Side-chain variants of a minibinder against a cupin domain protein

The target is a Cupin type-2 domain-containing protein from Enterobacterales.

Target sequence: MSQMTALRKVKNLKQEFDLIKEVWSPKVITQTNEYKIIILLADGDFIWHTHKDEDKVFMVIEGELRIDFKDDHVIIKQGEFFVVPKGEESKPSSKELTKLLLIEPIVTNSGQ

Starting binder sequence: MSAEERERVLARRLQKELWREVKRAARRYRLPIDEREVKEDISHANSQLALIFTNLVRDLLRNVGDVERGRRGLRKIIRMIRAAPVL

Predicted complex (target, then binder):
């Protein structure tokens, strides 16, 4: 295998998740010119909230995530993903420790 | 004033209010907190999130007198403050 082009490294999700010590503690693992990739551990209920400025991709790496909306819900199983549209109120939750990967635009600095 | 500027001003005001309530709850429930870390986490909250969390802390303070239960409740809210901007 060639040495990674100077200092670029392939990311291993298992290794990155192993570095997270707390639930609900997001970690940016990579950032492109237009998007960032974030991982976190989910366990239990989050809160109802809305993001006005950006759609968010939720991908379940391990476990299962429920996302409630006003009129319905989705269940995202391991290996699946779902896009939460901007402006839509949602509540994520999980019954067990769940490894999430999120993709979101860089349009605003961390959603500011 | 643009909508973006209005949001930035409002968010900063609500972030300050959230910080005040978190400090008050941390004293009331004897929860040691890393003030610099918590302030930084709060600074990433938009105005909606800052308001939601302020109300959660106020509800905790209103409804939970027990120190141990309050401490656990506040710790949970602080963790959610960190995660909410990315969820």
């Amino acid at each position: 295998m060639s040495q990674m082009t100077a200092l670029r490294k392939v990311k291993n999700l298992k290794q990155e998740f192993d570095l997270i010590k707390e639930v609900w503690s997001p970690k940016v693992i990579t950032q492109t010119n237009e998007y960032k990739i974030i991982i976190l551990l989910a366990d239990g209920d989050f809160i109802w909230h809305t993001h006005k400025d950006e759609d968010k991709v939720f991908m379940v790496i391990e476990g299962e995530l429920r996302i409630d909306f006003k009129d319905d819900h989705v269940i995202i199983k391991q290996g699946e993903f779902f896009v939460v549209p901007k402006g839509e109120e949602s509540k994520p939750s999980s019954k067990e420790l769940t490894k999430l990967l999120l993709i979101e635009p860089i349009v605003t600095n961390s959603g500011q | 004033m643009s909508a973006e500027e209005r949001e930035r001003v409002l968010a900063r005001r609500l972030q300050k209010e959230l910080w005040r309530e978190v400090k008050r709850a941390a004293r009331r429930y004897r929860l040691p907190i890393d003030e610099r870390e918590v302030k930084e986490d709060i600074s990433h909250a938009n105005s909606q999130l800052a308001l939601i969390f302020t109300n959660l802390v106020r509800d905790l303070l209103r409804n939970v007198g027990d120190v141990e239960r309050g401490r656990r409740g506040l710790r949970k809210i602080i963790r959610m403050i960190r995660a909410a901007p990315v969820l």

All structures and outcomes are computed rather than measured, with each swap judged by how a predictive model rates the interface.

The first trial, p.Ala84Arg, replaces a binder alanine in helix 4 that rests against target Phe46. Predicted affinity decreases. The variant cannot be placed reliably on the target, perhaps because a long, charged side chain suits this aromatic contact poorly.

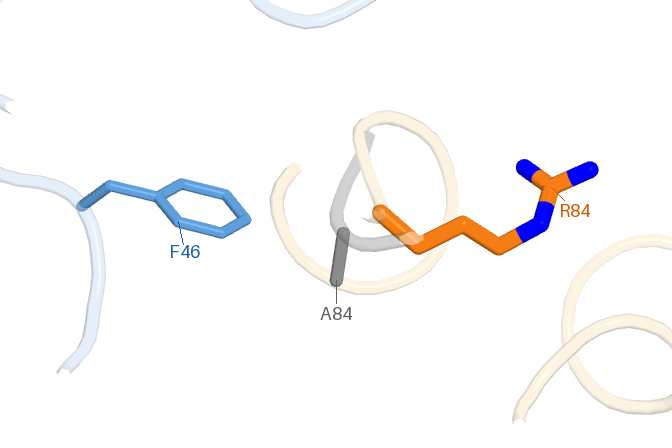
The p.Ala84Arg variant is overlaid on the earlier pose near target Phe46, with the old side chain gray, the new one orange and the target blue. In every panel, a dashed line is a polar contact in that particular model; the discussion ignores those that don't recur across predictions.

With p.Ala84Glu, the same alanine beside target Phe46 becomes acidic. This swap is also computed to be unfavorable, and the binding mode is again uncertain. Since both charges fare poorly, size or polarity probably matters more than sign.

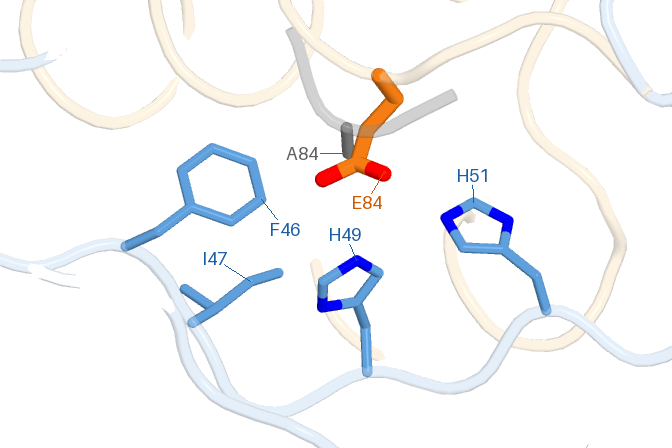
The p.Ala84Glu variant is overlaid on the earlier pose beside target Phe46, Ile47, His49 and His51.

The swap p.Ala83Phe enlarges the neighboring binder alanine, which lies against target Trp24, Pro26 and Phe46. The variant underperforms in silico. No dependable complex emerges, suggesting that these three rings leave too little room for another.

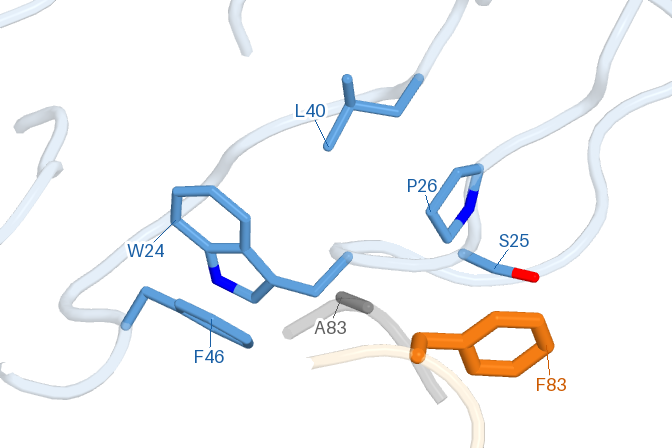
The p.Ala83Phe swap is shown with target Trp24, Ser25, Pro26, Leu40 and Phe46.

The next trial combines p.Gln48Phe and p.Leu87Phe. Binder Gln48, in helix 3, hydrogen-bonds to the backbone of target Thr50, while the binder's terminal Leu87 contacts target Trp24, Leu40, Phe46 and Phe58 and makes a backbone hydrogen bond to His49. The pair scores below the starting design. Its placement is uncertain, and although added bulk may be responsible, neither swap can be singled out.

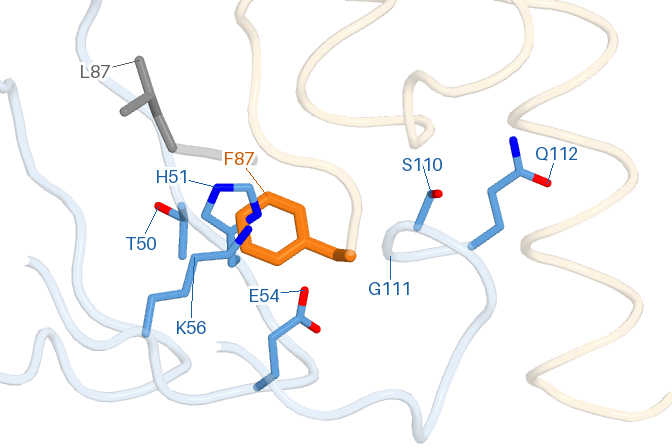
The p.Leu87Phe swap is overlaid on the earlier pose among target residues including Thr50, His51, Glu54 and Lys56.

In helix 3, p.Leu49Ile alters a binder leucine that only grazes target Ile47 and His49. The swap is predicted to be damaging. It yields no trustworthy pose, and such marginal contacts do not explain why.

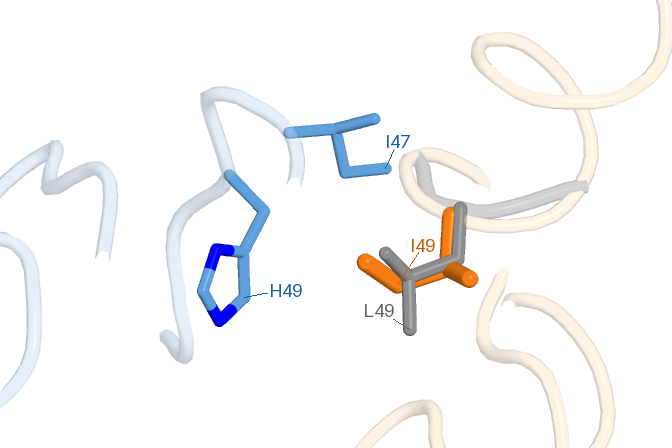
The p.Leu49Ile variant is overlaid on the earlier pose beside target Ile47 and His49.

One turn along, p.Phe53Gln replaces a binder ring that leans on target Ile47. Predicted affinity falls. The binder has no well-defined position afterward, plausibly because a polar amide covers isoleucine less effectively than a hydrophobic ring.

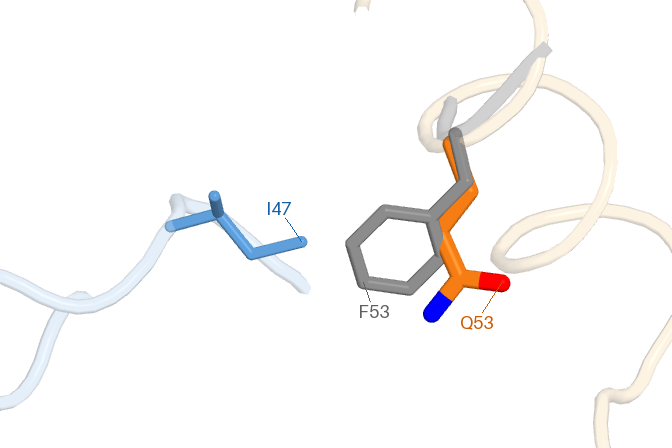
The p.Phe53Gln variant is overlaid on the earlier pose next to target Ile47.

The swap p.Arg79Asn shortens a helix 4 residue that merely brushes target Val23 and Trp24. Predicted affinity increases, and the variant replaces the starting design as the current lead. Binder Asn79 hydrogen-bonds to target Glu22 and the Val23 backbone and lies against Trp24. Binder Arg75 and Met80 gain contacts with target Glu22 and Trp24, respectively, although binder Val86 loses its backbone hydrogen bond to target Lys56. The short amide seems well matched to the target loop around Val23.

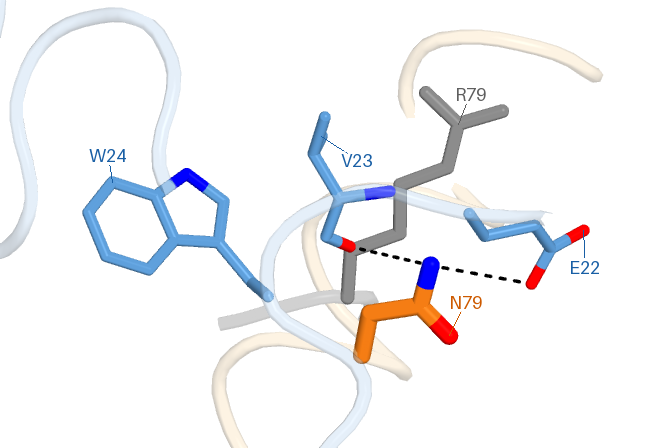
The p.Arg79Asn swap is shown with target Glu22, Val23 and Trp24.

Next, p.Asn79Trp puts an indole in place of the amide that engages target Glu22, Val23 and Trp24. The variant scores below the current lead. Tryptophan still bonds to Glu22 and touches Val23, but the backbone bond and Trp24 contact disappear, as do the new contacts of binder Arg75 and Met80. Like arginine, it may be too large to settle against this loop.

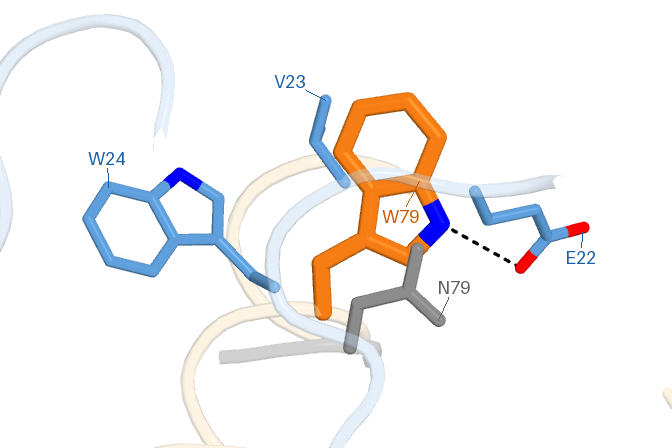
The p.Asn79Trp swap is shown with target Glu22, Val23 and Trp24.

With p.Leu87Ala, the binder trims the terminal side chain, now surrounded by target Trp24, Leu40, Phe46, Phe58 and Leu102. Predicted affinity decreases sharply. No reliable complex is modelled, which suggests that filling this hydrophobic pocket anchors the binder.

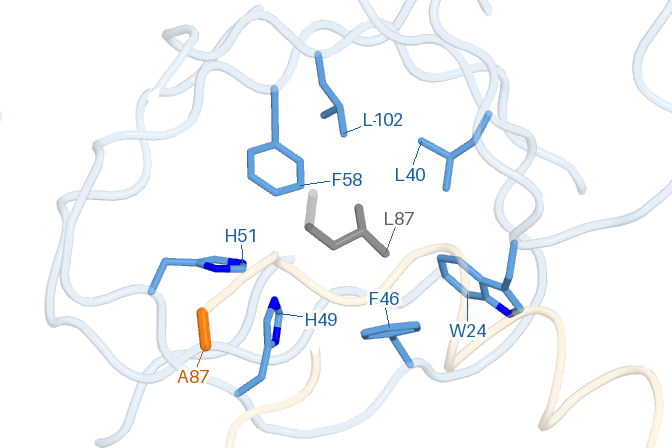
The p.Leu87Ala variant is overlaid on the earlier pose among target residues including Trp24, Leu40, Phe46, Phe58 and Leu102.

The swap p.Val64Thr affects a binder loop residue with no persistent target contact. It is predicted to be tolerated, with essentially no change, and is not retained. Threonine also stays clear of the target, which probably explains the indifference.

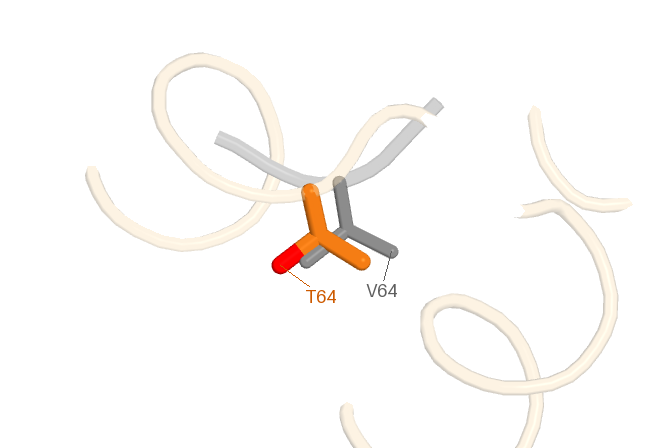
The p.Val64Thr swap is shown with no target residue near enough to draw.

In helix 3, p.Ile52Ala shrinks a binder side chain that touches target Ile47. The variant outperforms the current lead in silico and succeeds it. Alanine keeps that contact, while binder Lys76 and Asn79 now reach target Val23 and Ser25, respectively. Removing bulk may let the helices seat more comfortably.

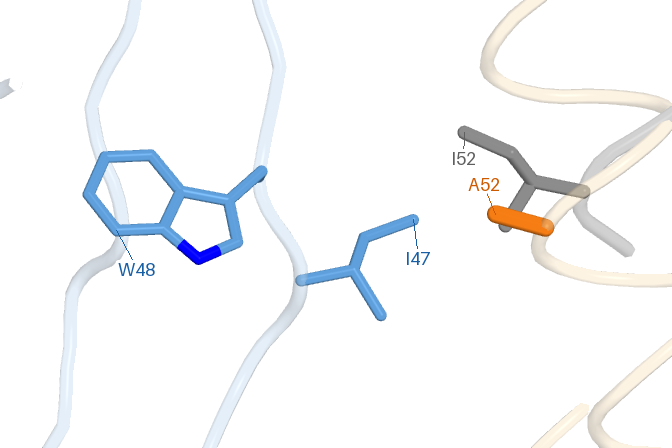
The p.Ile52Ala swap is shown with target Ile47 and Trp48.

The swap p.Met80Ile introduces branching where binder helix 4 meets target Trp24 and Phe46. It is computed to be unfavorable. Isoleucine keeps both partners and adds target Ile47, but binder Arg82 loses target Pro26 and binder Val86 loses target Leu102. The stiffer side chain may displace the end of the helix.

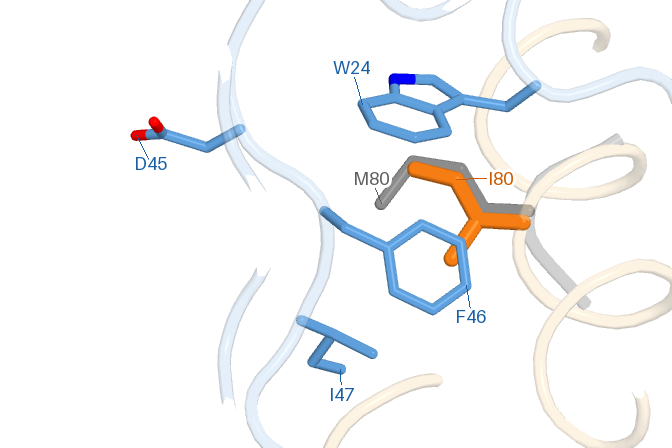
The p.Met80Ile swap is shown with target Trp24, Asp45, Phe46 and Ile47.

With p.Leu49Val, a smaller residue replaces binder Leu49, which by now rests on target His49. The swap is predicted to be advantageous and is carried forward. Valine contacts target Ile47, and binder Gln48 gains contact with target His49. Shorter length is a likelier cause than the beta branch shared with isoleucine, although isoleucine was tested in a different background.

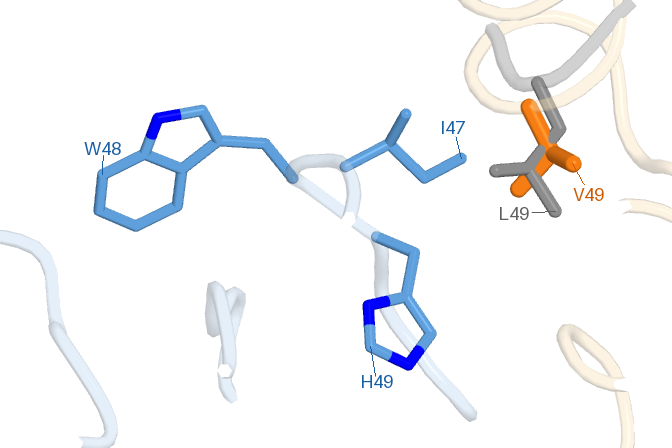
The p.Leu49Val swap is shown with target Ile47, Trp48 and His49.

The swap p.Gln48Leu removes a binder amide that now touches target His49 and hydrogen-bonds to Glu89. Predicted affinity is about unchanged, and glutamine stays. Leucine lies against both target residues, and binder Val49 also reaches target His49, so added packing may offset the lost bond.

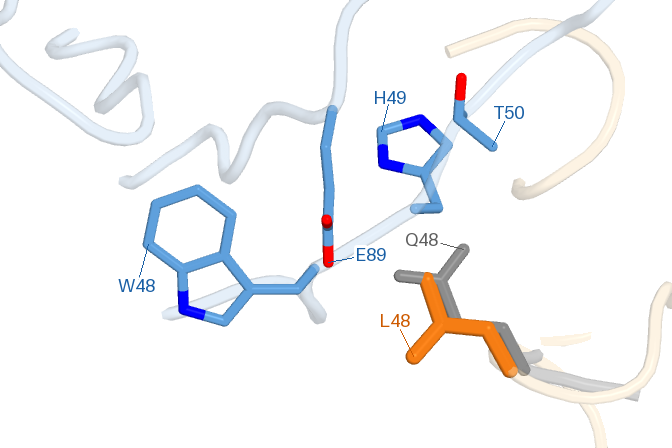
The p.Gln48Leu swap is shown with target Trp48, His49, Thr50 and Glu89.

Another trial pairs p.Pro85Ala with p.Leu87Tyr. Binder Pro85, in helix 4, makes a backbone hydrogen bond to target Lys56, and binder Leu87 fills the hydrophobic pocket. The variant scores far below the current lead. Ala85 makes no lasting contact. Tyr87 keeps target Leu40, Phe58 and Leu102 but trades Trp24, Phe46 and His49 for His51 and Lys56, and several other contacts rearrange. A poor fit of the larger, more polar ring is plausible, though its effect is not isolated.

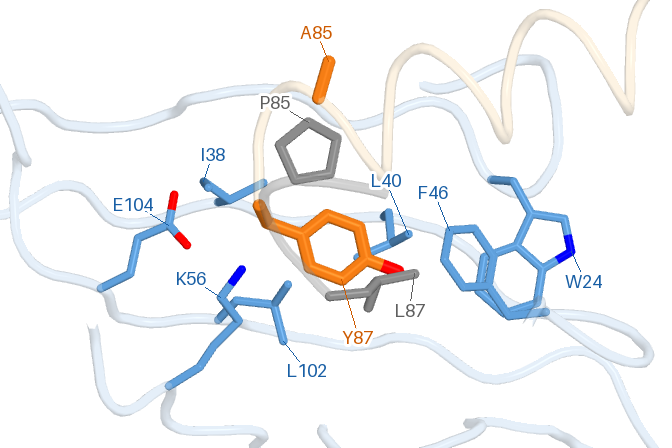
The p.Leu87Tyr and p.Pro85Ala swaps are shown with the old binder overlaid on the new pose, near target residues including Trp24, Leu40, Phe46 and Lys56.

The swaps p.Pro85Arg and p.Val86Tyr together replace the proline bonded to target Lys56 and a binder valine touching target Ile38, Leu102 and Glu104. Predicted affinity increases, and both are kept. Arg85 only skims target Lys56 and Glu104, whereas Tyr86 spreads across target Pro26, Val28, Lys36 and Ile38 and makes a backbone hydrogen bond to Lys56. Binder Asn46 gains a bond to the target Thr50 backbone, and the backbone bond to target His51 passes from binder Ala84 to Leu87. The ring's broad coverage may help, but neither swap can be credited alone.

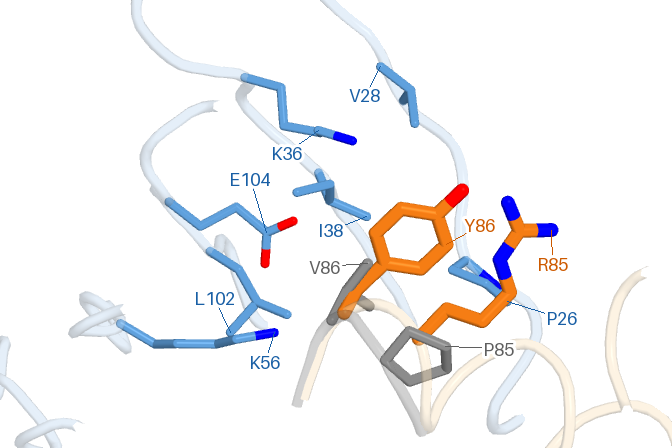
The p.Val86Tyr and p.Pro85Arg swaps are shown with target residues including Pro26, Val28, Lys36, Ile38, Lys56 and Glu104.

The best design overall carries p.Leu49Val, p.Ile52Ala, p.Arg79Asn, p.Pro85Arg and p.Val86Tyr. It scores far above the starting design and has a confidently predicted interface.

Final binder sequence: MSAEERERVLARRLQKELWREVKRAARRYRLPIDEREVKEDISHANSQVALAFTNLVRDLLRNVGDVERGRRGLRKIINMIRAARYL

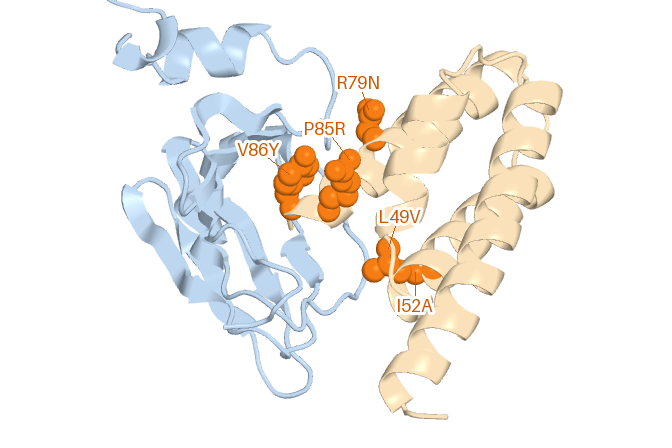
The whole final complex is shown with the target pale blue, the binder pale orange and the side chains that differ from the start as orange spheres.

The predictions favor a binder whose helix 4 and terminus cover the target's hydrophobic surface around Trp24 and Phe46. On the binder, this means leucine in the pocket at position 87, flexible methionine at 80, small alanines at 83 and 84, and a short hydrogen-bonding amide at 79. Tyrosine at 86, together with arginine at 85, is also favored. On helix 3, compact Val49 and Ala52 and aromatic Phe53 suit target Ile47, while binder position 48 accepts glutamine or leucine. The predictions disfavor charge at 84, large side chains at 79 and 83, isoleucine at 49 or 80, a polar amide at 53 and especially truncation at 87. Aromatic residues at 87 also look unpromising, though they appear only in paired swaps.